# Substitutions in a nanobody against an acyl-CoA thioesterase

The target, an acyl-CoA thioesterase from Candidatus Hydrogenedentes: MQRAQGGARPLLVGRPIQIQPYDIDFAAHVNNAVYVRWLEDLRMDMLRAYCPMRPLMEEGLAPVVAATHIRYVKPLKLFDAPVGRMWCAEMGRATLTLEAEIAVGDTVYTAATQRVMMVNWRTEKAARVPLELRERFAREAGP

The starting nanobody: QVQLVESGGGLVQPGRSLRLSCAASGYIPPGNYMAWYRQAPGKQRELVASINDEGNTIYADSVKGRFTISRDNGKNTVYLQMNSLKPEDTAVYYCNVISSDYWGQGTQVTVSS

Here is the predicted structure of the unmutated complex.
């Protein structure tokens, strides 16, 4: 089990988030379920940036979210222009702890943690985190 | 390490145009977004426009129709064409790679009579 140190954010990805009218509930805030979709978009960005998709699919490997914790510090509204960022804070043999923030400007509006397990769909068992992710995490985990 | 250098700022009258440039060097992961932010004195830094390596763009509502972001992937350079400038566009404009913690030094844009 390795943990990022010194404020490092290994495997960092980020994307602008475009809030749509259908994302808004009748209380004029972004519906809580929408945040889970944004976290999924960030996880897919992480794979695209750092892990080849073809070997994952050919070997039957997939990341499976085992737990999600979301803290809604400040509600997002239709005309906000947030940016989502996600990074890997901790890595085990078959597990990753991902942390995410959704911010407007310099203010964090949402903080989240996702625990992810790598699973082989063919055997239905845990699988080791891919080499490309492990090597980059090791390089980026801090001083 | 990513280095970002902004240029093209200046003092202009309302209604005029400016073009900002940002040259990036170093490794930038695939699927990245490059963005322009701006910060007026005493205010939060706000996203103005972003573009990914496939050309997909997102604009803040306040600049839609007036600003255009574009990108030259061969030179790792992003541009912001700012037309119909207003006094409220006055700010320091920063370039950023959203998938990283790196920022440029900023370039001042002042729109004043």
């Amino acid at each position: 089990m390795q943990r990022a140190q010194g404020g490092a954010r290994p495997l960092l990805v980020g994307r602008p988030i475009q809030i749509q009218p259908y994302d808004i509930d009748f209380a004029a805030h972004v519906n809580n379920a929408v945040y889970v979709r944004w976290l999924e978009d960030l996880r897919m960005d992480m794979l695209r940036a750092y892990c080849p998709m073809r070997p994952l699919m050919e070997e039957g490997l997939a990341p499976v979210v085992a737990a999600t914790h979301i803290r809604y510090v400040k509600p997002l509204k239709l005309f906000d222009a947030p940016v989502g960022r996600m990074w890997c804070a901790e890595m085990g043999r078959a597990t990753l702890t991902l942390e995410a923030e959704i911010a407007v400007g310099d203010t964090v509006y949402t903080a989240a943690t996702q625990r992810v397990m790598m699973v082989n769909w063919r055997t239905e068992k845990a699988a080791r985190v891919p080499l490309e992710l492990r090597e980059r995490f090791a390089r980026e985990a801090g001083p | 390490q990513v280095q970002l250098v902004e240029s093209g700022g200046g003092l202009v009258q309302p209604g005029r145009s400016l073009r900002l440039s940002c040259a990036a060097s170093g490794y930038i992961p695939p699927g990245n977004y490059m963005a322009w932010y701006r910060q007026a004195p005493g205010k939060q830094r706000e996203l103005v426009a972003s573009i990914n390596d496939e050309g997909n763009t997102i604009y803040a509502d306040s600049v839609k129709g007036r600003f255009t972001i574009s990108r030259d992937n061969g030179k790792n350079t992003v541009y912001l064409q700012m037309n119909s400038l207003k006094p409220e566009d006055t700010a320091v404009y920063y370039c950023n790679v959203i998938s990283s913690d790196y920022w440029g030094q900023g370039t001042q844009v002042t729109v004043s009579s």

The site spans target strand residues Val13 to Pro16, Val83 and Arg85, loop residues Leu12 and Gln18, and a helical patch that includes Arg48, Ala49 and Tyr50. It mixes nonpolar surface with arginines, whose side chains offer both a charged tip and a hydrocarbon stem.

Numbering runs sequentially along each chain, without an antibody scheme, and residues belong to the nanobody unless marked as the target's. Every structure and binding effect described here is a computed prediction, not a measurement. Each candidate is built from and compared with the reference, the best design so far, which is initially the starting nanobody.

## Candidate 1

What happens when CDR3 residues Asn96, Ile98 and Asp101 all change to Gln?

The result is a large predicted loss. In the reference, Ile98 lies against target Gly14, Arg15 and Pro16 and makes a backbone hydrogen bond to target Arg85, which Asn96 grazes. Asp101 forms a salt bridge with target Arg9. The candidate has no reliable bound structure. Losing nonpolar packing or a charge pair could be responsible, but this combination cannot separate them.

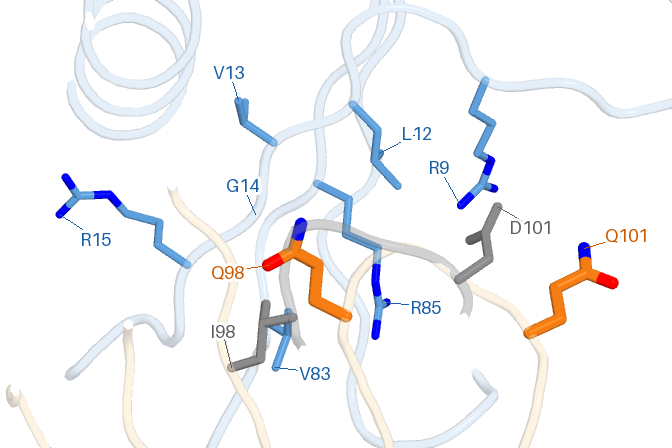
Ile98 to Gln and Asp101 to Gln near target Arg9, Arg15 and Arg85, with old side chains gray, new ones orange and target residues blue. These views use one predicted model apiece and draw its polar contacts as dashes; the description keeps to bonds found in a majority of the models.

## Candidate 2

How does the nanobody fare with Tyr27 to Trp, Ile98 to Val and Ser99 to Ile?

These substitutions are predicted to diminish binding. Val98 keeps the backbone hydrogen bond but trades target Gly14 for target Val83. Ile99 retains serine's contact with target Val13 and adds target Gly14 and a backbone hydrogen bond to target Arg85. Position 27, in CDR1, stays peripheral.

Elsewhere, Pro29 leaves target Tyr50, framework Gln44 loses its hydrogen bond to target Thr107, and Asp101 switches from target Arg9 to target Arg85. The new contacts apparently do not repay these losses.

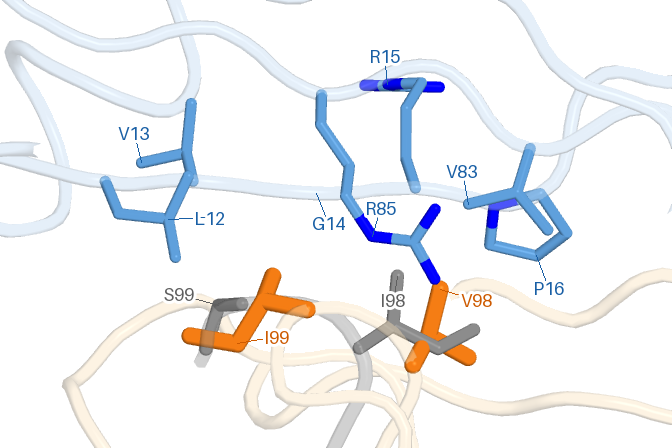
Ile98 to Val and Ser99 to Ile beside target Val13 to Pro16, Val83 and Arg85.

## Candidate 3

What follows from Pro30 to Ala, Ser50 to His and Asp101 to Thr, one substitution in each CDR?

Predicted binding falls sharply. Originally Pro30 only brushes target Arg48 and Ala49, Ser50 skims target Pro16, and Asp101 pairs with target Arg9. The candidate cannot be placed with confidence, so a looser CDR1, crowding by histidine and the missing charge all remain possible causes.

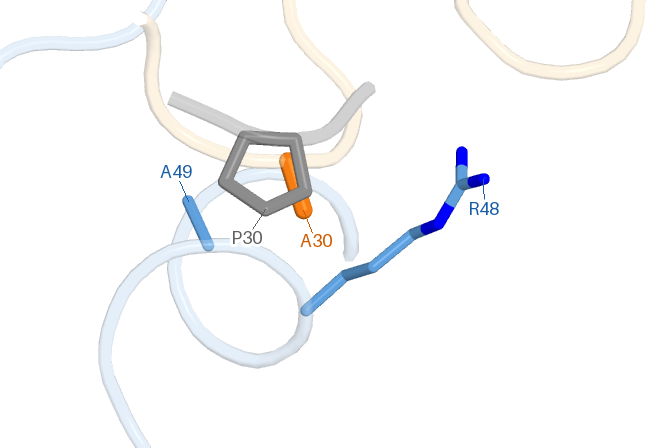
Pro30 to Ala next to target Arg48 and Ala49.

## Candidate 4

What is the effect of Ile58 to Leu, Ile98 to Ser and Ser100 to Val?

Together they bring a large predicted loss. The reference uses both isoleucines, from CDR2 and CDR3, to cover target Pro16, while Ser100 hardly reaches target Leu12 and Arg85. No dependable complex emerges for the candidate. Small, polar serine is probably a poor replacement for Ile98, though the other substitutions may contribute.

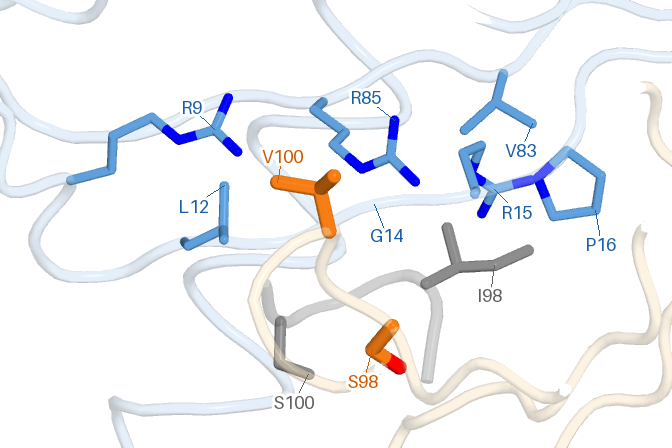
Ile98 to Ser and Ser100 to Val, laid onto the reference's pose, near target Leu12, Pro16 and Arg85.

## Candidate 5

What does Ile98 to His do on its own?

It is predicted to diminish binding greatly. Isoleucine's fit against target Gly14, Arg15 and Pro16 gives way to an uncertain placement of the whole nanobody. Here the effect belongs to one position. A flat, polar ring seems unable to replace a branched hydrocarbon on this strand, and poor packing may also unsettle the backbone hydrogen bond to target Arg85.

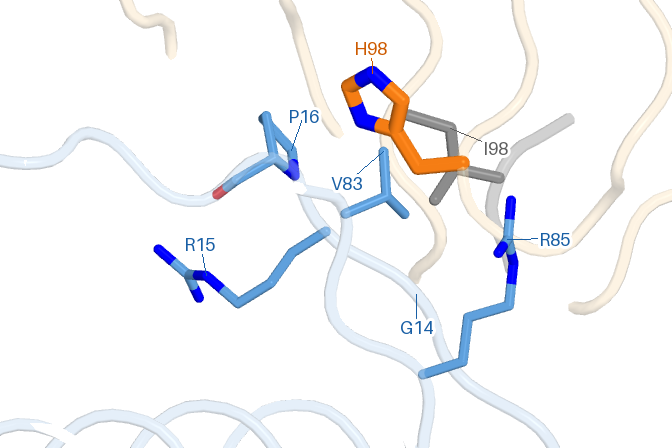
Ile98 to His among target Gly14, Arg15, Pro16, Val83 and Arg85.

## Candidate 6

How does Pro29 to Met in CDR1 compare with the reference?

Predicted binding is essentially unchanged. Proline rests on target Tyr50, and the longer methionine also reaches target Ala49. Leu47 and Ser50 gain packing on target Ala81 and Pro16, respectively, and Asp53 pairs with target Arg48. The added contacts do not explain the even result, and the substitution is not kept.

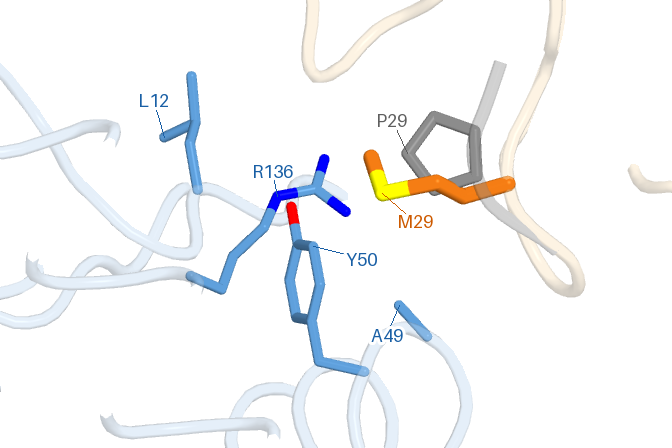
Pro29 to Met near target Ala49 and Tyr50.

## Candidate 7

What if CDR3 takes Ser99 to Leu, Ser100 to Gly and Asp101 to Asn?

This gives a predicted loss. Leu99 extends beyond target Val13 to target Leu12, Gly14 and Arg85, but Gly100 makes no lasting contact, and Asn101 gives up the salt bridge and merely grazes target Arg85. The nanobody shifts, bringing Leu47 onto target Pro16 and Glu54 onto target Arg48 while losing the contacts of Pro29 and Gln44. Leucine's bulk or glycine's flexibility may favor a less useful orientation.

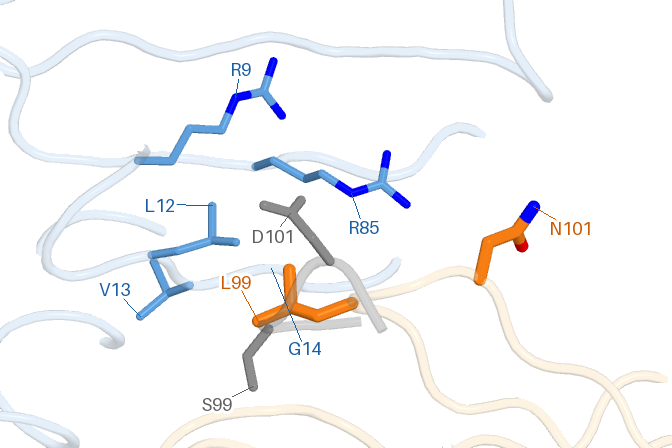
Ser99 to Leu and Asp101 to Asn with target Arg9, Leu12, Val13 and Arg85.

## Candidate 8

Where do Tyr33 to Asp, Ile98 to Trp and Ser99 to Tyr lead?

They lead to a large predicted loss. The original residues together cover target Val13 to Pro16, with Tyr33 of CDR1 on target Arg15 and Pro16. The candidate finds no convincing bound position. Aspartate could in principle pair with an arginine, but adjacent large rings in CDR3 may keep the loop from approaching the strand.

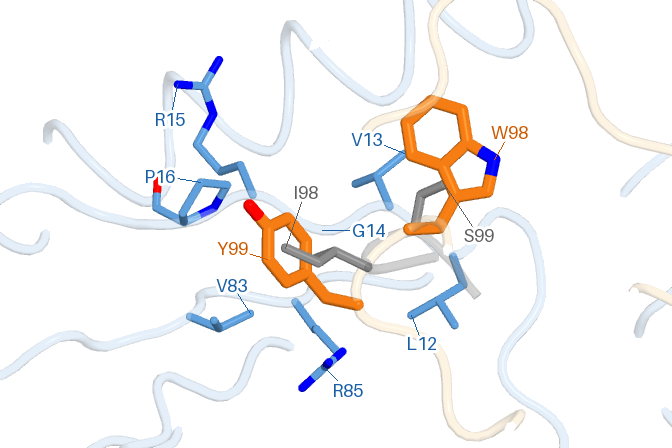
Ile98 to Trp and Ser99 to Tyr, laid onto the reference's pose, along target Leu12 to Pro16.

## Candidate 9

Does Ser100 to Met alone alter the prediction?

It leaves predicted binding about level. Serine lightly touches target Leu12 and Arg85, and methionine finds no consistent partner. The nanobody moves, gaining packing and a salt bridge between Glu54 and target Arg48 while losing its links to target Thr107 and Arg9. These changes may offset one another, and Ser100 stays.

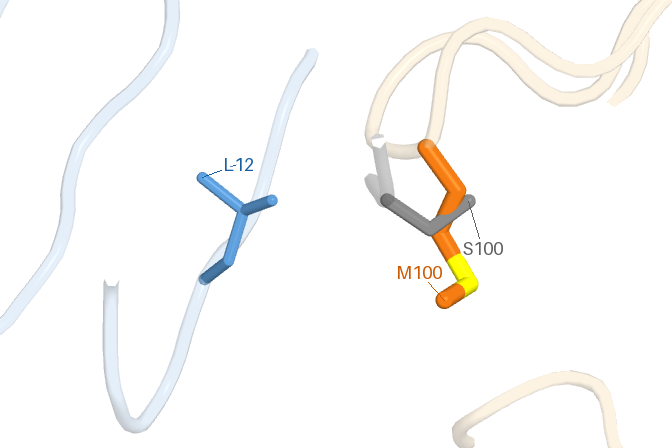
Ser100 to Met near target Leu12.

## Candidate 10

What comes of Tyr27 to Arg, Pro30 to Tyr and Ile58 to Lys?

The set is predicted to diminish binding severely. In the reference, Tyr27 skirts target Ala49 and Arg136, Pro30 lies near target Arg48, and Ile58 leans on target Pro16. The new contacts cannot be read reliably. Adding positive charges opposite an arginine-rich site may cause repulsion, although the bulk of Tyr30 could also matter.

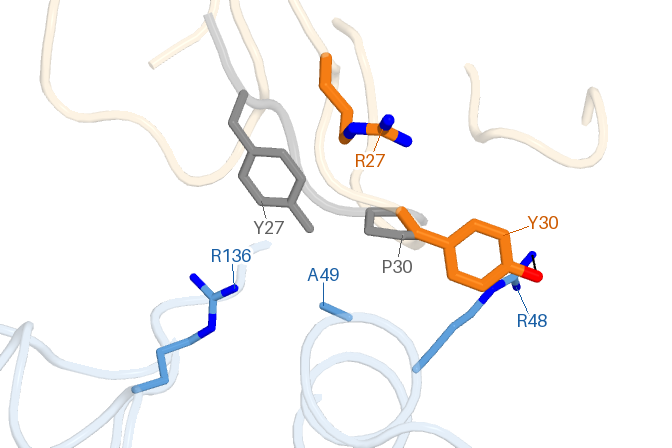
Pro30 to Tyr and Tyr27 to Arg near target Arg48, Ala49 and Arg136.

## Candidate 11

How do Tyr33 to Phe, Ser50 to Asn and Asn96 to Phe affect the design?

A large predicted loss follows. Of the original residues, only Tyr33 packs firmly, on target Arg15 and Pro16, and phenylalanine preserves its ring. Even so, the candidate has no well-defined complex. The old contacts do not explain this, though larger side chains at 50 and 96 might disturb the nanobody's own binding surface.

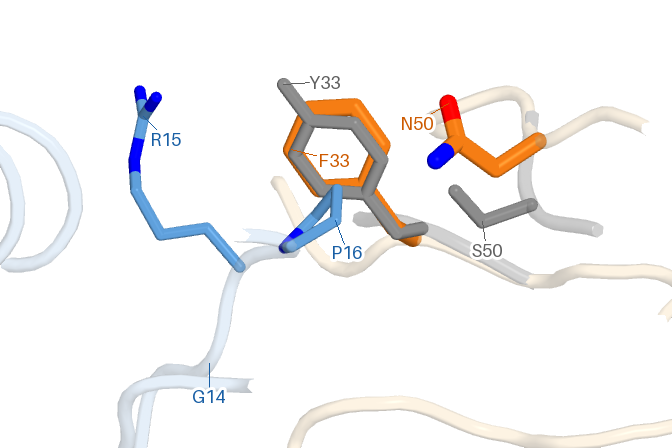
Tyr33 to Phe and Ser50 to Asn beside target Gly14, Arg15 and Pro16.

## Candidate 12

What is expected from Tyr27 to Val, Ser50 to Lys and Ile58 to Val?

Binding is predicted to drop steeply. Tyr27 is marginal in the reference, while Ser50 and Ile58 both lie by target Pro16. With no trustworthy placement of the candidate, one can only infer that a long, charged lysine suits this spot poorly, or that the shorter Val58 loses packing.

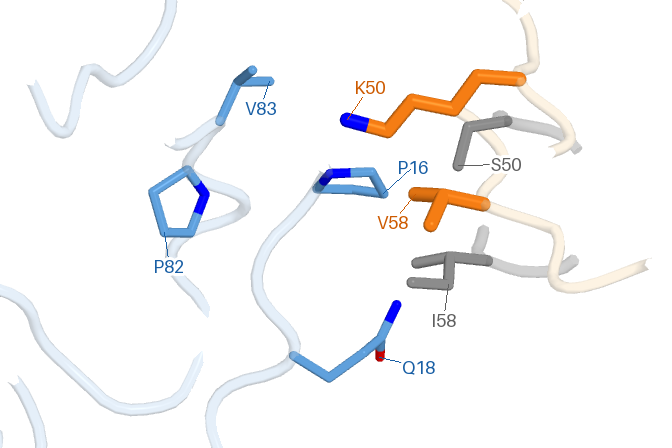
Ile58 to Val and Ser50 to Lys near target Pro16, Gln18 and Val83.

## Candidate 13

What happens with Pro29 to Gly, Asn32 to Ala and Ser99 to Ala?

The combination is predicted to boost binding. Ala99 keeps serine's contact with target Val13, adds target Leu12 and makes a backbone hydrogen bond to target Arg85. Neither Gly29 nor Ala32 holds a steady contact, but the nanobody shifts and Pro30 takes over target Tyr50 from Pro29. Asp53 pairs with target Arg48 and Glu54 packs against it, while the links to target Thr107 and Arg9 disappear.

A methyl group at 99 plausibly suits its nonpolar neighbors, and glycine may let CDR1 settle differently, but no substitution can be credited alone. All three enter the new reference.

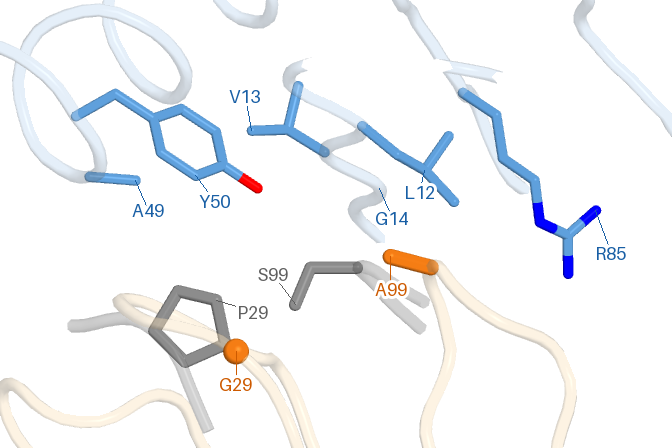
Ser99 to Ala and Pro29 to Gly with target Leu12, Val13, Tyr50 and Arg85.

## Candidate 14

What does Asp101 to Asn do by itself?

It yields a predicted gain. In the current reference, Asp101 forms a salt bridge with target Arg85, whereas Asn101 hydrogen-bonds to that arginine and packs against it. A neutral amide costs less to remove from water than a carboxylate, which may outweigh the lost attraction. The same substitution appears in candidate 7, but with different neighbors and little contact with target Arg85. Asn101 joins the reference.

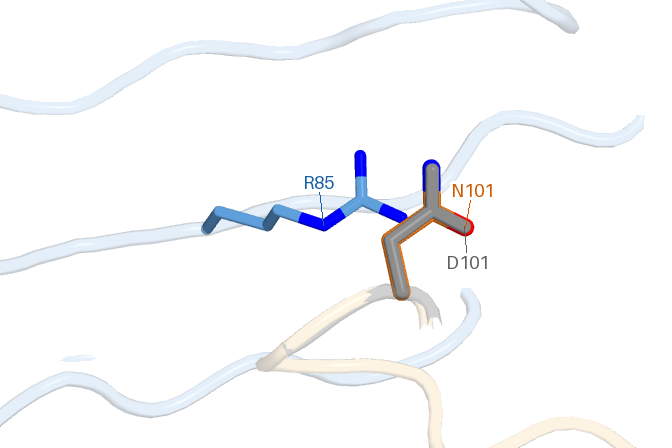
Asp101 to Asn beside target Arg85.

## Candidate 15

How does the design respond to Tyr33 to Gln?

Predicted binding holds roughly steady. Tyrosine covers target Arg15 and Pro16, while glutamine keeps only the arginine. Ile58 also leaves target Pro16, but Leu47 and Ser50 move against it, which may compensate. The reference retains Tyr33.

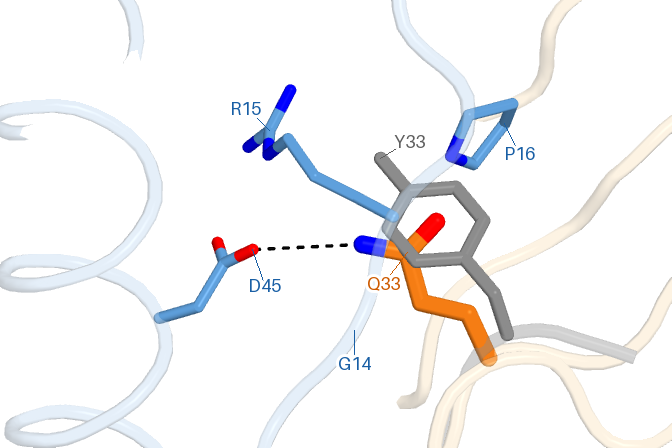
Tyr33 to Gln near target Arg15, Pro16 and Asp45.

## Candidate 16

What is the result of Tyr59 to Ser in CDR2?

There is no appreciable predicted change. Both side chains only graze target Gln18, so the ring probably contributes little to the interface. The substitution is not carried forward.

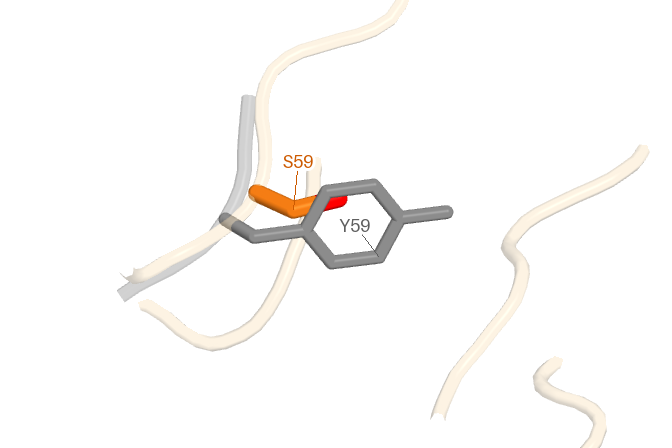
Tyr59 to Ser, with no target residue close enough to be drawn.

## Candidate 17

How do Ile58 to Leu, Ala99 to Met and Ser100 to Asp fare together?

They are predicted to diminish binding. Ile58 touches target Pro16 and Gln18, whereas Leu58 keeps only the glutamine. Met99 has the same partners as alanine despite its size, and Asp100, like serine, just brushes target Leu12. Lost packing is a possible cause, but Ile58 also leaves target Pro16 in candidate 15 without penalty, so the added bulk or charge may matter too. The reference stands.

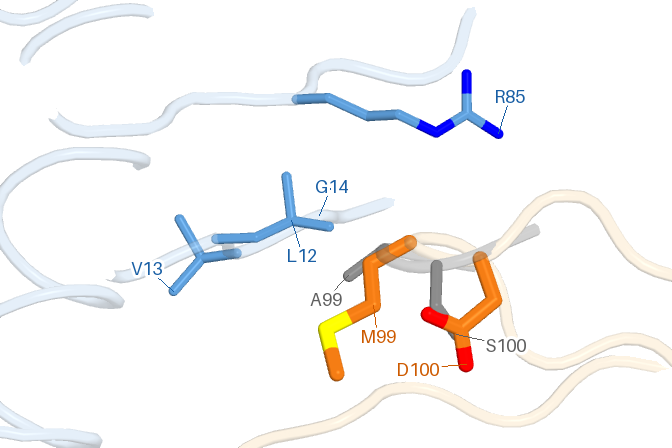
Ala99 to Met and Ser100 to Asp near target Leu12, Val13 and Arg85.

## Candidate 18

What follows from Tyr33 to Asn?

The prediction is about the same as for the reference. Asn33 loses tyrosine's contact with target Pro16, stays against target Arg15 and adds a hydrogen bond to the backbone of target Gly14. That bond may make up for the lost packing. Tyr33 is retained.

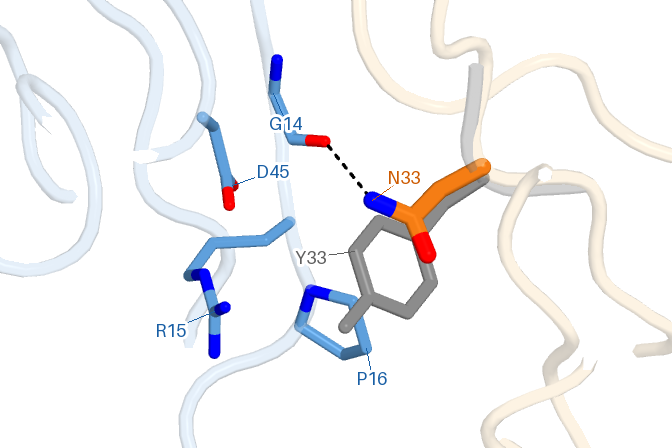
Tyr33 to Asn beside target Gly14, Arg15 and Pro16.

## The resulting design

The best design overall is candidate 14: QVQLVESGGGLVQPGRSLRLSCAASGYIGPGAYMAWYRQAPGKQRELVASINDEGNTIYADSVKGRFTISRDNGKNTVYLQMNSLKPEDTAVYYCNVIASNYWGQGTQVTVSS

It carries Pro29 to Gly, Asn32 to Ala, Ser99 to Ala and Asp101 to Asn. Together these give a large predicted gain over the start and a confidently modelled interface.

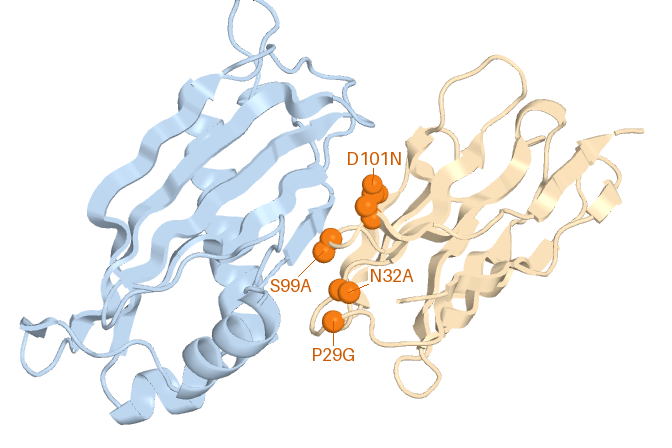
The whole final complex, with the target pale blue, the nanobody pale orange and side chains that differ from the start as orange spheres.

## What this target wants from a binder

The predictions favor a CDR3 that lies close along the target's strands. Ile98 covers target Gly14, Arg15, Pro16 and Val83, and Ala99 meets target Leu12 and Val13. Both make backbone hydrogen bonds to target Arg85, which Asn101 also engages. The favored pattern is a branched hydrocarbon at 98, probably a small nonpolar residue at 99, and in this setting a neutral amide at 101.

Around this center, Pro30 rests on target Ala49 and Tyr50, acidic Glu54 pairs with target Arg48, and Ile58 covers target Pro16 and Gln18. Position 33 does about equally well with Tyr, Gln or Asn, each of which reaches target Arg15. Single substitutions at 59 and 100 make little difference.

Above all, the predictions argue against replacing Ile98: every candidate that does so loses ground, although only histidine is tested alone. More tentatively, because the evidence comes from combinations, they disfavor bulky residues at 99, larger ones at 50 and 96, replacing Ile58, and adding positive charge opposite this arginine-rich site.